# Redesigning a minibinder for spermine synthase

The target is a bacterial spermine synthase.

Target sequence: MGTNASESEKVLAELACARLGAGPANVLIGGLGFGFTLRRVLELMGPTAHVQVAELLPQVVAWNREYLTAVNGQLLDDPRVEITVDDVFQVISRAHKGHYDAILLDVDNGPIAMVQDGNARLYQTQGFSAITHALKPGGRVTFWSASTDHAFAKRLSKAGFKVETVAAKAYPQARRCTHTIFVAERK

Starting binder sequence: MKKERIRRAIIKLLRMLMEAFDYLLEVLEENDIHDEELEKKIEQGKKKAQQYYDEYKKKHSGNIEKFEEEIEELLKELAKIIKKIKEKLEKR

A model of the two together, with the target as the first chain:
């Protein structure tokens, strides 16, 4: 039932993780939301994967354990999952060089040209440098966005990523693609 | 912790709630479920989520102290509706 309401989150996860095999891998998800991105990552990865979720709001973690079980079951009890209640930029900044095979970012409605405080660093040069340091060569970071943003794609490319932009639906029955996934591969 | 980061997270959660209620209306239509009370509850949930969304988008300071109760109320209603829909589908 609830899995089909999550098309853009599925695409976000697939573009980052489907290319990874069943072996050990380190995956970081920024933003827990309703758990759809996490669920899809766990479906794609093998039993030896380590999936870390950085969620800013402890309430979101609690809601996934209490109210969203009808949608995703006991998602957070999966032994591959580690929950970190913190800003994902801080988690990325603390990571060892080349720690992550994939980073998935789904923390707000996406980048905007006039980004304010908060996750602004994540979508700019400082964030790109931290992501590059934390990713393995050939690793991918994917960004969820409620809208298209050509300037953001250009900033990613100038930072040295190989960039692809993918249109996505909010849910499978939607008539139009309203969301954008930015896929950036580290060289 | 910046209030703007929390406000943006709230806005995203409310958008996700509106999308979830919309999806449930489509599930009812696609499965020929004709339950006026259930449709009314879904529409009410969506309308309330929209009202909160508009409030947080238009007010810089927003009342972030209330967001937990507002979103929790909507999540409880969403979970109840999903359970009822699943029961109807399993009986067919």
């Amino acid at each position: 039932m609830g899995t089909n309401a999550s098309e853009s989150e599925k695409v976000l996860a697939e573009l980052a993780c489907a290319r990874l095999g069943a072996g050990p891998a380190n995956v970081l998800i920024g933003g827990l939301g309703f758990g759809f991105t996490l669920r899809r990552v766990l479906e794609l990865m093998g039993p030896t994967a380590h999936v870390q979720v950085a969620e800013l709001l402890p309430q979101v973690v609690a809601w996934n354990r209490e109210y969203l079980t009808a949608v995703n079951g006991q998602l957070l009890d999966d032994p591959r999952v580690e929950i970190t209640v913190d800003d994902v930029f801080q988690v990325i900044s603390r990571a060892h060089k080349g720690h992550y095979d994939a980073i998935l970012l789904d923390v707000d409605n996406g980048p905007i040209a006039m980004v304010q405080d908060g996750n602004a660093r994540l979508y700019q040069t400082q964030g790109f440098s931290a992501i590059t340091h934390a990713l393995k060569p050939g690793g991918r970071v994917t960004f969820w966005s409620a809208s298209t943003d050509h300037a953001f794609a250009k900033r990613l490319s100038k930072a040295g990523f190989k960039v692809e932009t993918v249109a996505a639906k909010a849910y499978p029955q939607a008539r139009r693609c309203t969301h954008t996934i930015f896929v950036a591969e580290r060289k | 912790m910046k209030k703007e980061r929390i406000r943006r997270a709230i806005i995203k959660l409310l958008r996700m709630l509106m999308e979830a209620f919309d999806y449930l209306l489509e599930v009812l239509e696609e499965n020929d479920i004709h339950d006026e009370e259930l449709e009314k509850k879904i529409e009410q949930g969506k309308k309330k989520a929209q009202q909160y969304y508009d409030e947080y988008k238009k007010k810089h300071s927003g009342n972030i102290e209330k967001f937990e109760e507002e979103i929790e109320e909507l999540l409880k209603e969403l979970a109840k509706i999903i359970k009822k829909i699943k029961e109807k589908l399993e009986k067919r």

All structures and binding effects here are model predictions, and experiments might show otherwise.

## Trial 1: Leu13→Gln and Glu19→Arg

Do Leu13→Gln and Glu19→Arg make this a weaker binder? Yes, it is predicted to be weaker, so the starting design remains the reference, our best so far.

Binder residue 13 leaves target Phe34 for Val60. Arg19 trades a hydrogen bond with target His179 for a salt bridge with Asp106, while the binder shifts and its Lys12 loses that same partner. Either change could be responsible.

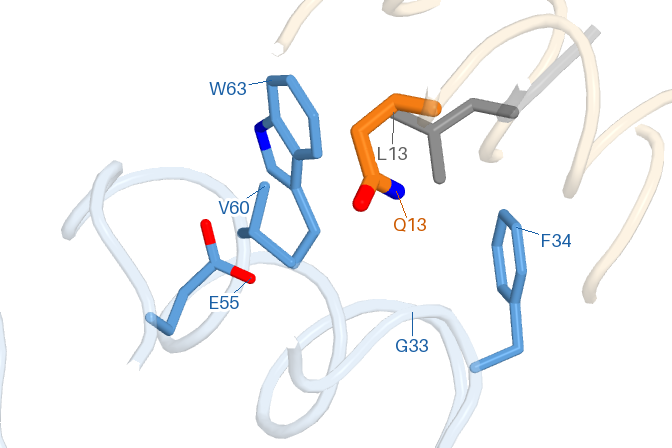
Leu13→Gln near target Phe34 and Val60, with the old side chain gray, the new one orange and target residues blue. These views use one predicted model apiece and draw its polar contacts as dashes; the description keeps to bonds found in a majority of the models.

## Trial 2: Arg5→Gln

Suppose a colleague thinks the Arg5→Gln variant binds more poorly than the reference. Would you agree? The prediction is that it binds more strongly, and the change is kept.

Arg5 forms a salt bridge with target Asp87, whereas Gln5 hydrogen-bonds to both Asp87 and Asn119. A shorter, neutral amide may suit this polar patch better.

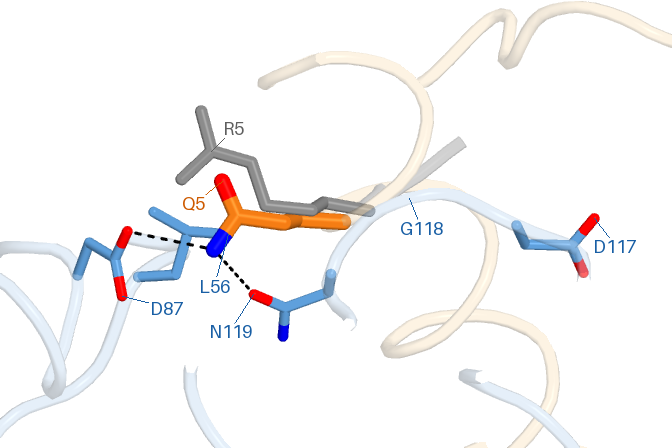
Arg5→Gln beside target Asp87 and Asn119.

## Trial 3: Leu75→Asp and Ala79→Arg

Do Leu75→Asp and Ala79→Arg help, hurt or do neither? They hurt predicted binding greatly and are dropped.

Leu75 nestles among target Phe34, Trp63 and Leu68, while Ala79 grazes Tyr67 and Ala70. The variant cannot be placed reliably, so its contacts are unknown. Burying a carboxylate in that hydrophobic patch is a plausible cost, though Arg79 may contribute.

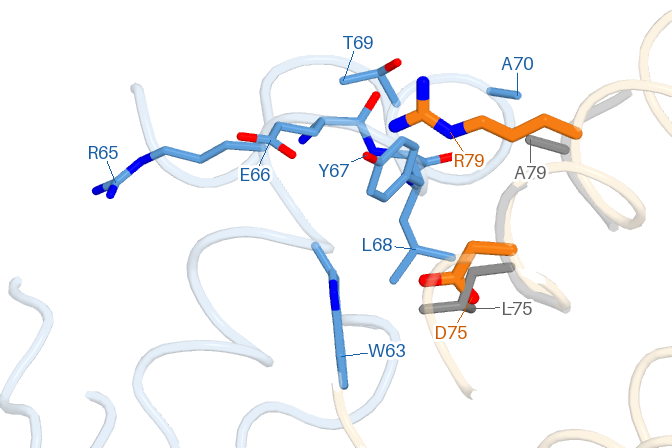
Leu75→Asp and Ala79→Arg, overlaid on the reference pose, near target Trp63, Tyr67 and Leu68.

## Trial 4: Glu72→Met and Leu89→Asp

Are Glu72→Met and Leu89→Asp deleterious to binding? Yes, in the model they are, and neither is kept.

Met72 escapes the like charge of target Glu66 and rests against Trp63 and Tyr67, but gives up the hydrogen bond to Tyr67, which may matter. Binder residue 89 also loses its light touch on target Met1, so the cause is uncertain.

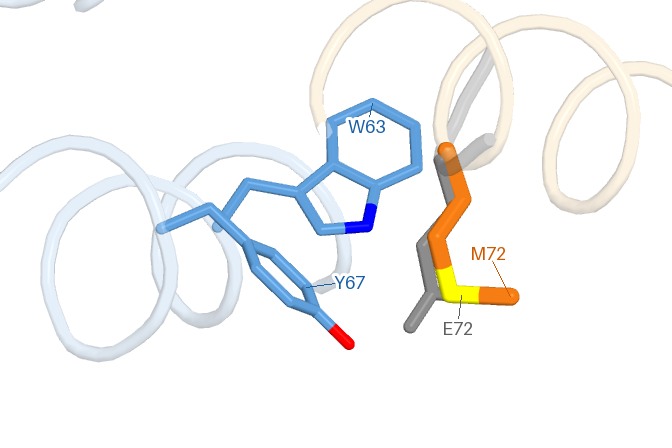
Glu72→Met beside target Trp63 and Tyr67.

## Trial 5: Lys12→Arg, Glu68→Ile and Glu72→Asp

How would Lys12→Arg, Glu68→Ile and Glu72→Asp change engagement with the target? They strengthen predicted engagement, and all three enter the reference.

Arg12 loses lysine's hydrogen bonds to the target backbone but forms salt bridges with both Asp106 and, newly, Glu9. Ile68 offers a nonpolar surface to the same target partners, Gln59 and Trp63. The shorter Asp72 avoids target Glu66 and hydrogen-bonds to Trp63 as well as Tyr67. Any of these could contribute.

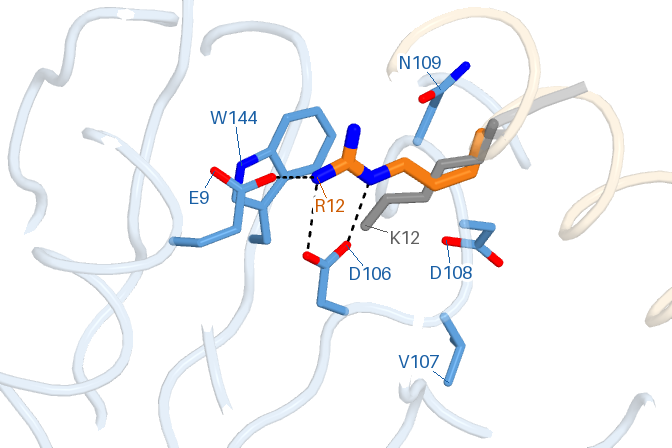
Lys12→Arg among target Glu9, Asp106, Asp108 and Trp144.

## Trial 6: Tyr23→Glu

Is the Tyr23→Glu variant worse at binding than the reference? No, it is computed to be equivalent, and Tyr23 stays.

Tyrosine hydrogen-bonds to the backbone of target Met1; glutamate bonds to that of Asn4 and Ala5 instead. Both touch target Tyr171. One grip on the target's amino terminus seems to replace another.

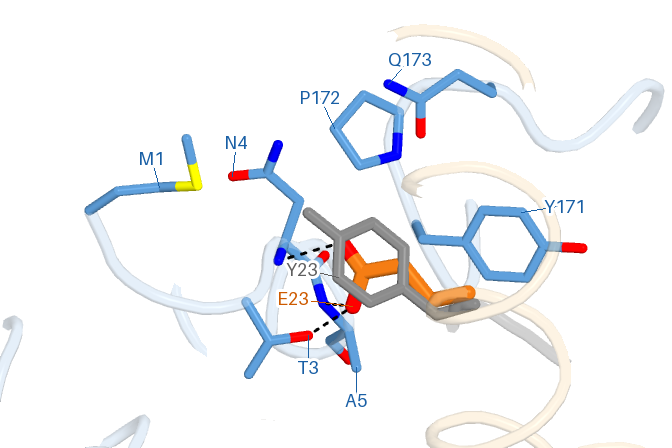
Tyr23→Glu near target Met1, Asn4, Ala5 and Tyr171.

## Trial 7: Glu19→Leu and Asp22→Asn

Can you tell whether Glu19→Leu and Asp22→Asn make the binder weaker? They make it far weaker in the prediction and are discarded.

Glu19 touches target Ala170 and hydrogen-bonds to His179, while Asp22 lies against Tyr171. Neither replacement holds a lasting contact. Losing those interactions, or the two negative charges, may explain the drop.

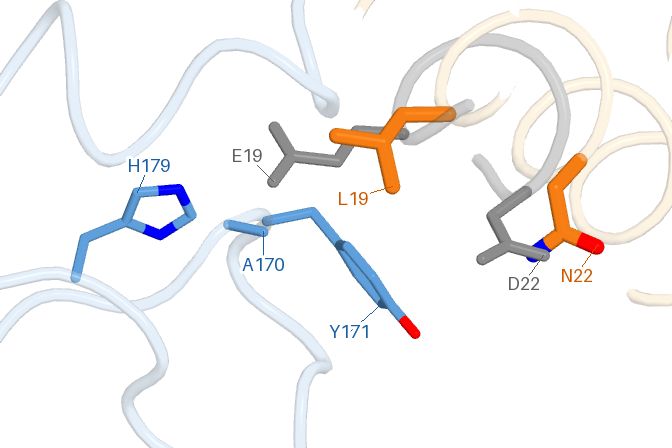
Glu19→Leu and Asp22→Asn near target Ala170, Tyr171 and His179.

## Trial 8: Arg8→His

Is it true, as a colleague might claim, that the Arg8→His variant binds more poorly? No, modelled binding is comparable, and the reference stands.

Arg8 lies along target Asp108 and Met114. His8 keeps Met114, adds Ala113 and hydrogen-bonds to target Asp117, apparently an even exchange.

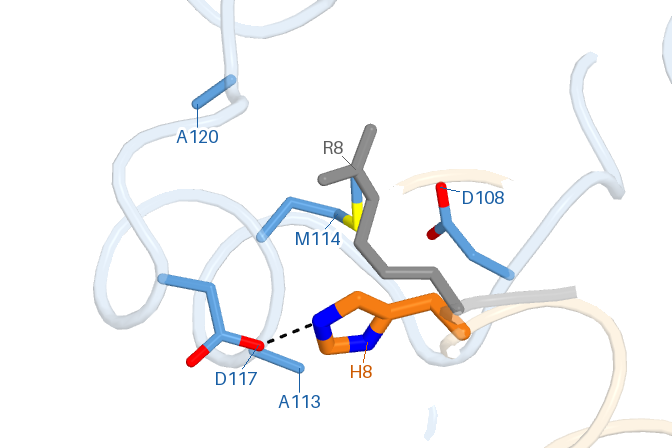
Arg8→His near target Asp108, Met114 and Asp117.

## Trial 9: Lys76→Trp

How would you rate Lys76→Trp: helpful, harmful or neutral? It is very harmful to predicted binding, so Lys76 stays.

Both side chains lean on target Tyr67, and the contacts do not explain the loss.

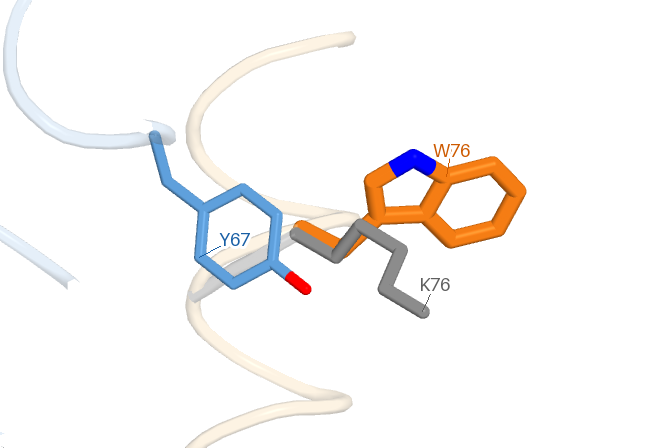
Lys76→Trp beside target Tyr67.

## Trial 10: Glu4→Gln, Arg15→Ala and Glu26→Met

Do Glu4→Gln, Arg15→Ala and Glu26→Met damage binding? No, the set is predicted to be neutral, and it is not adopted.

Gln4 removes a like charge near target Asp117, and Met26 sits more closely against target Tyr171 and Gln173. Ala15, however, forfeits a hydrogen bond to target Asn109. These effects may cancel, or each may be small.

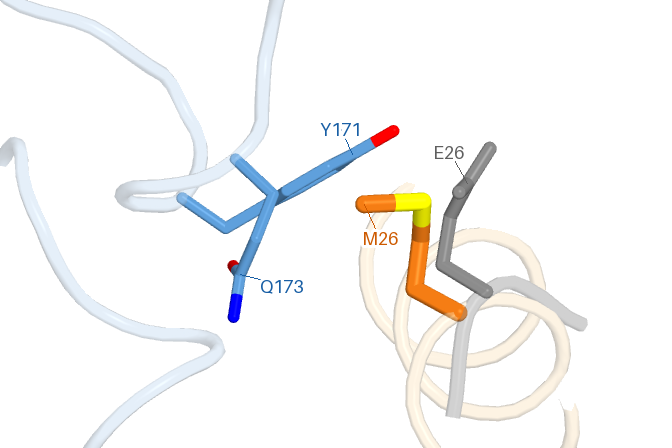
Glu26→Met beside target Tyr171 and Gln173.

## Trial 11: Lys76→Phe

What would Lys76→Phe do to engagement with the target? It weakens modelled engagement and is dropped.

Phenylalanine meets target Tyr67 as lysine does, so again the contacts offer no reason. Since both aromatic replacements fare worse, lysine's charge or flexibility may matter.

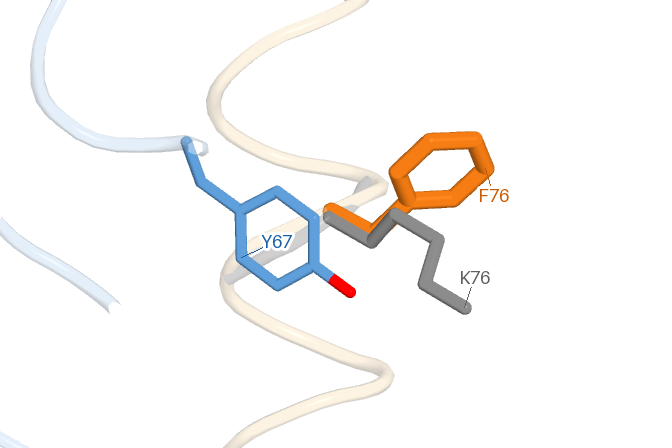
Lys76→Phe beside target Tyr67.

## Trial 12: Lys2→Arg

Does the Lys2→Arg variant bind worse than the reference? No, it is expected to bind about equally, and Lys2 remains.

Lys2 only brushes target Leu56, whereas Arg2 settles against it and forms a salt bridge with target Asp86. Such a bridge, if exposed to water, may add little.

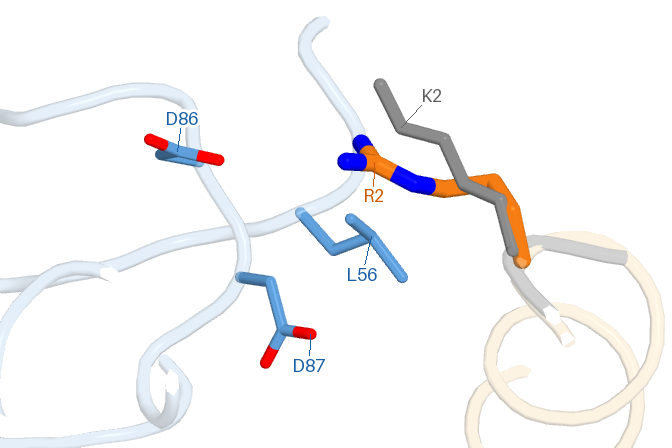
Lys2→Arg near target Leu56 and Asp86.

## Trial 13: Ala9→Glu, Leu13→Ala and Tyr23→Asp

Might Ala9→Glu, Leu13→Ala and Tyr23→Asp give a weaker binder? Yes, a far weaker one by prediction, and none is kept.

Binder Glu9 brings its charge close to target Glu55, and Ala13 leaves target Phe34 and Val60 for Trp63. Asp23 replaces tyrosine's broad packing with a hydrogen bond to the backbone of target Asn4, and the binder shifts. Both variants that replace Leu13 lose its Phe34 contact and fare worse, although neither isolates that change.

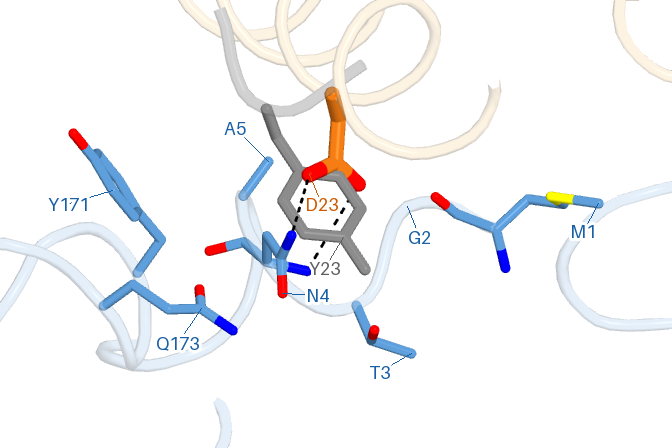
Tyr23→Asp near target Met1, Asn4 and Tyr171.

## Trial 14: Arg15→Gln, Met16→Leu and Glu19→Asn

A colleague expects poorer binding from Arg15→Gln, Met16→Leu and Glu19→Asn. What is your view? Computed binding is comparable, and the reference is unchanged.

Leu16 covers target Gly33 and Phe34 as methionine does. Gln15 and Asn19 lose the hydrogen bonds to target Asn109 and His179, while binder Gln5 regains one to target Asn119. The His179 bond alone therefore seems unlikely to explain trial 7.

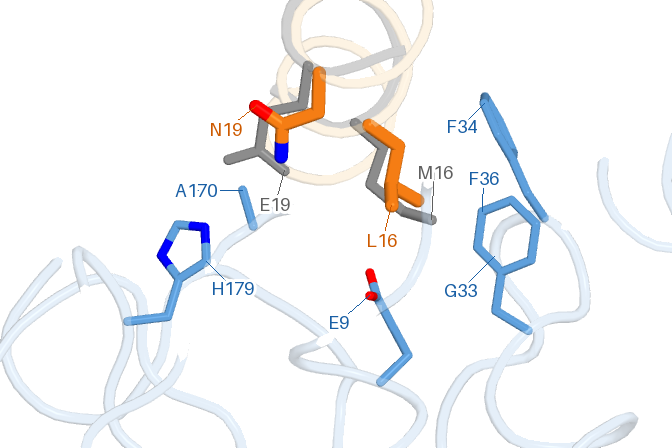
Met16→Leu and Glu19→Asn near target Gly33, Phe34, Ala170 and His179.

## Trial 15: Ala9→Ile and Ala20→Thr

Are Ala9→Ile and Ala20→Thr a help, a hindrance or neither? They help predicted binding, and both join the reference.

Where Ala9 scarcely reaches target Leu57, Ile9 packs against Leu56 and Leu57. Binder residue 20, previously out of contact, now skims target Phe34 and Phe36, and binder Met16 also reaches Phe36. Fuller hydrophobic packing is a likely reason, with neither change tested alone.

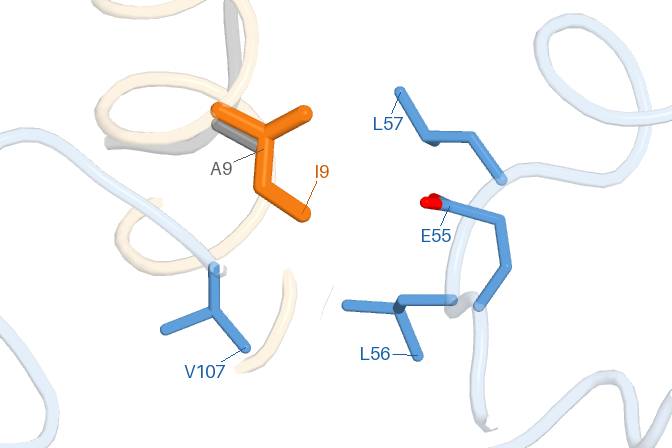
Ala9→Ile beside target Leu56 and Leu57.

## Trial 16: Val27→Ala, Ile71→Val and Lys83→Ile

Are Val27→Ala, Ile71→Val and Lys83→Ile detrimental? No, they are neutral for modelled binding and are not carried forward.

Ala27 loosens the contact with target Met1, Val71 still meets target Trp63, and binder residue 83 grazes target Ala70 either way. Modest trimming seems tolerable here.

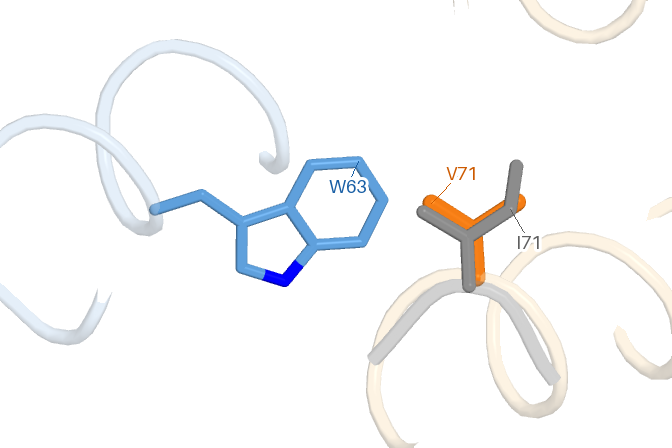
Ile71→Val beside target Trp63.

## Trial 17: Met16→Asn and Ala49→Ser

How would Met16→Asn and Ala49→Ser alter engagement? They leave predicted engagement about the same, and the reference stands.

Met16 spans target Gly33, Phe34 and Phe36, while Asn16 keeps only Phe34, which may be enough. Binder residue 49, on the second helix, makes no consistent target contact in either form.

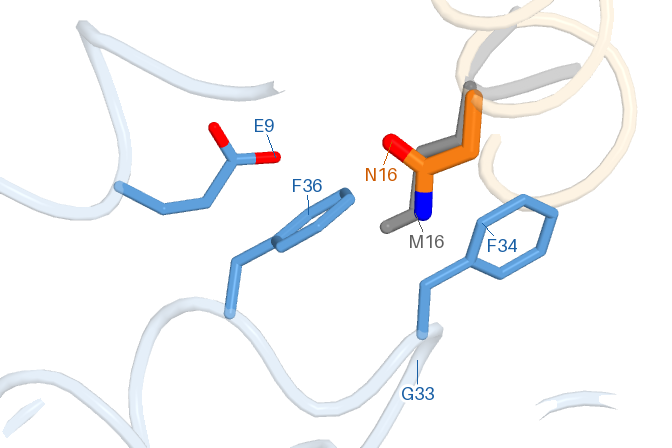
Met16→Asn near target Gly33, Phe34 and Phe36.

## What this target wants from a binder

The best design comes from trial 15 and is predicted to bind far better than the start, with a confidently modelled interface. It carries Arg5→Gln, Ala9→Ile, Lys12→Arg, Ala20→Thr, Glu68→Ile and Glu72→Asp.

Final binder sequence: MKKEQIRRIIIRLLRMLMETFDYLLEVLEENDIHDEELEKKIEQGKKKAQQYYDEYKKKHSGNIEKFIEEIDELLKELAKIIKKIKEKLEKR

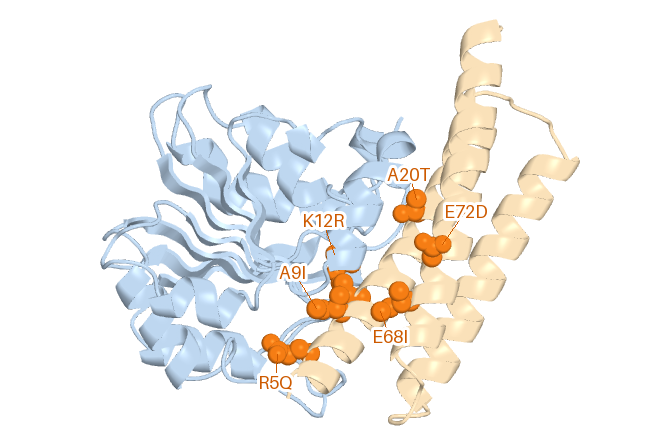
The final complex, with the target pale blue, the binder pale orange and side chains that differ from the start as orange spheres.

On the binder's first helix, the predictions favor a neutral amide at 5 beside target Asp87, the only gain traced to a single change. They also favor a branched hydrophobic residue at 9 against target Leu56 and Leu57, arginine at 12 between target Glu9 and Asp106, and leucine at 13 on target Phe34. Binder Glu19 and Asp22 are safest retained, although asparagine at 19 is tolerated in combination.

On the third helix, they favor aliphatic side chains at 68, 71 and 75 around target Trp63, a short hydrogen-bond acceptor at 72 for Trp63 and Tyr67, and lysine at 76. Binder positions 2, 8, 15 and 16 appear more forgiving.

The predictions argue against large aromatics at 76. Less certainly, because these changes come in groups, they also disfavor acids at 9 or 75, small or polar residues at 13, leucine or arginine at 19, and methionine at 72.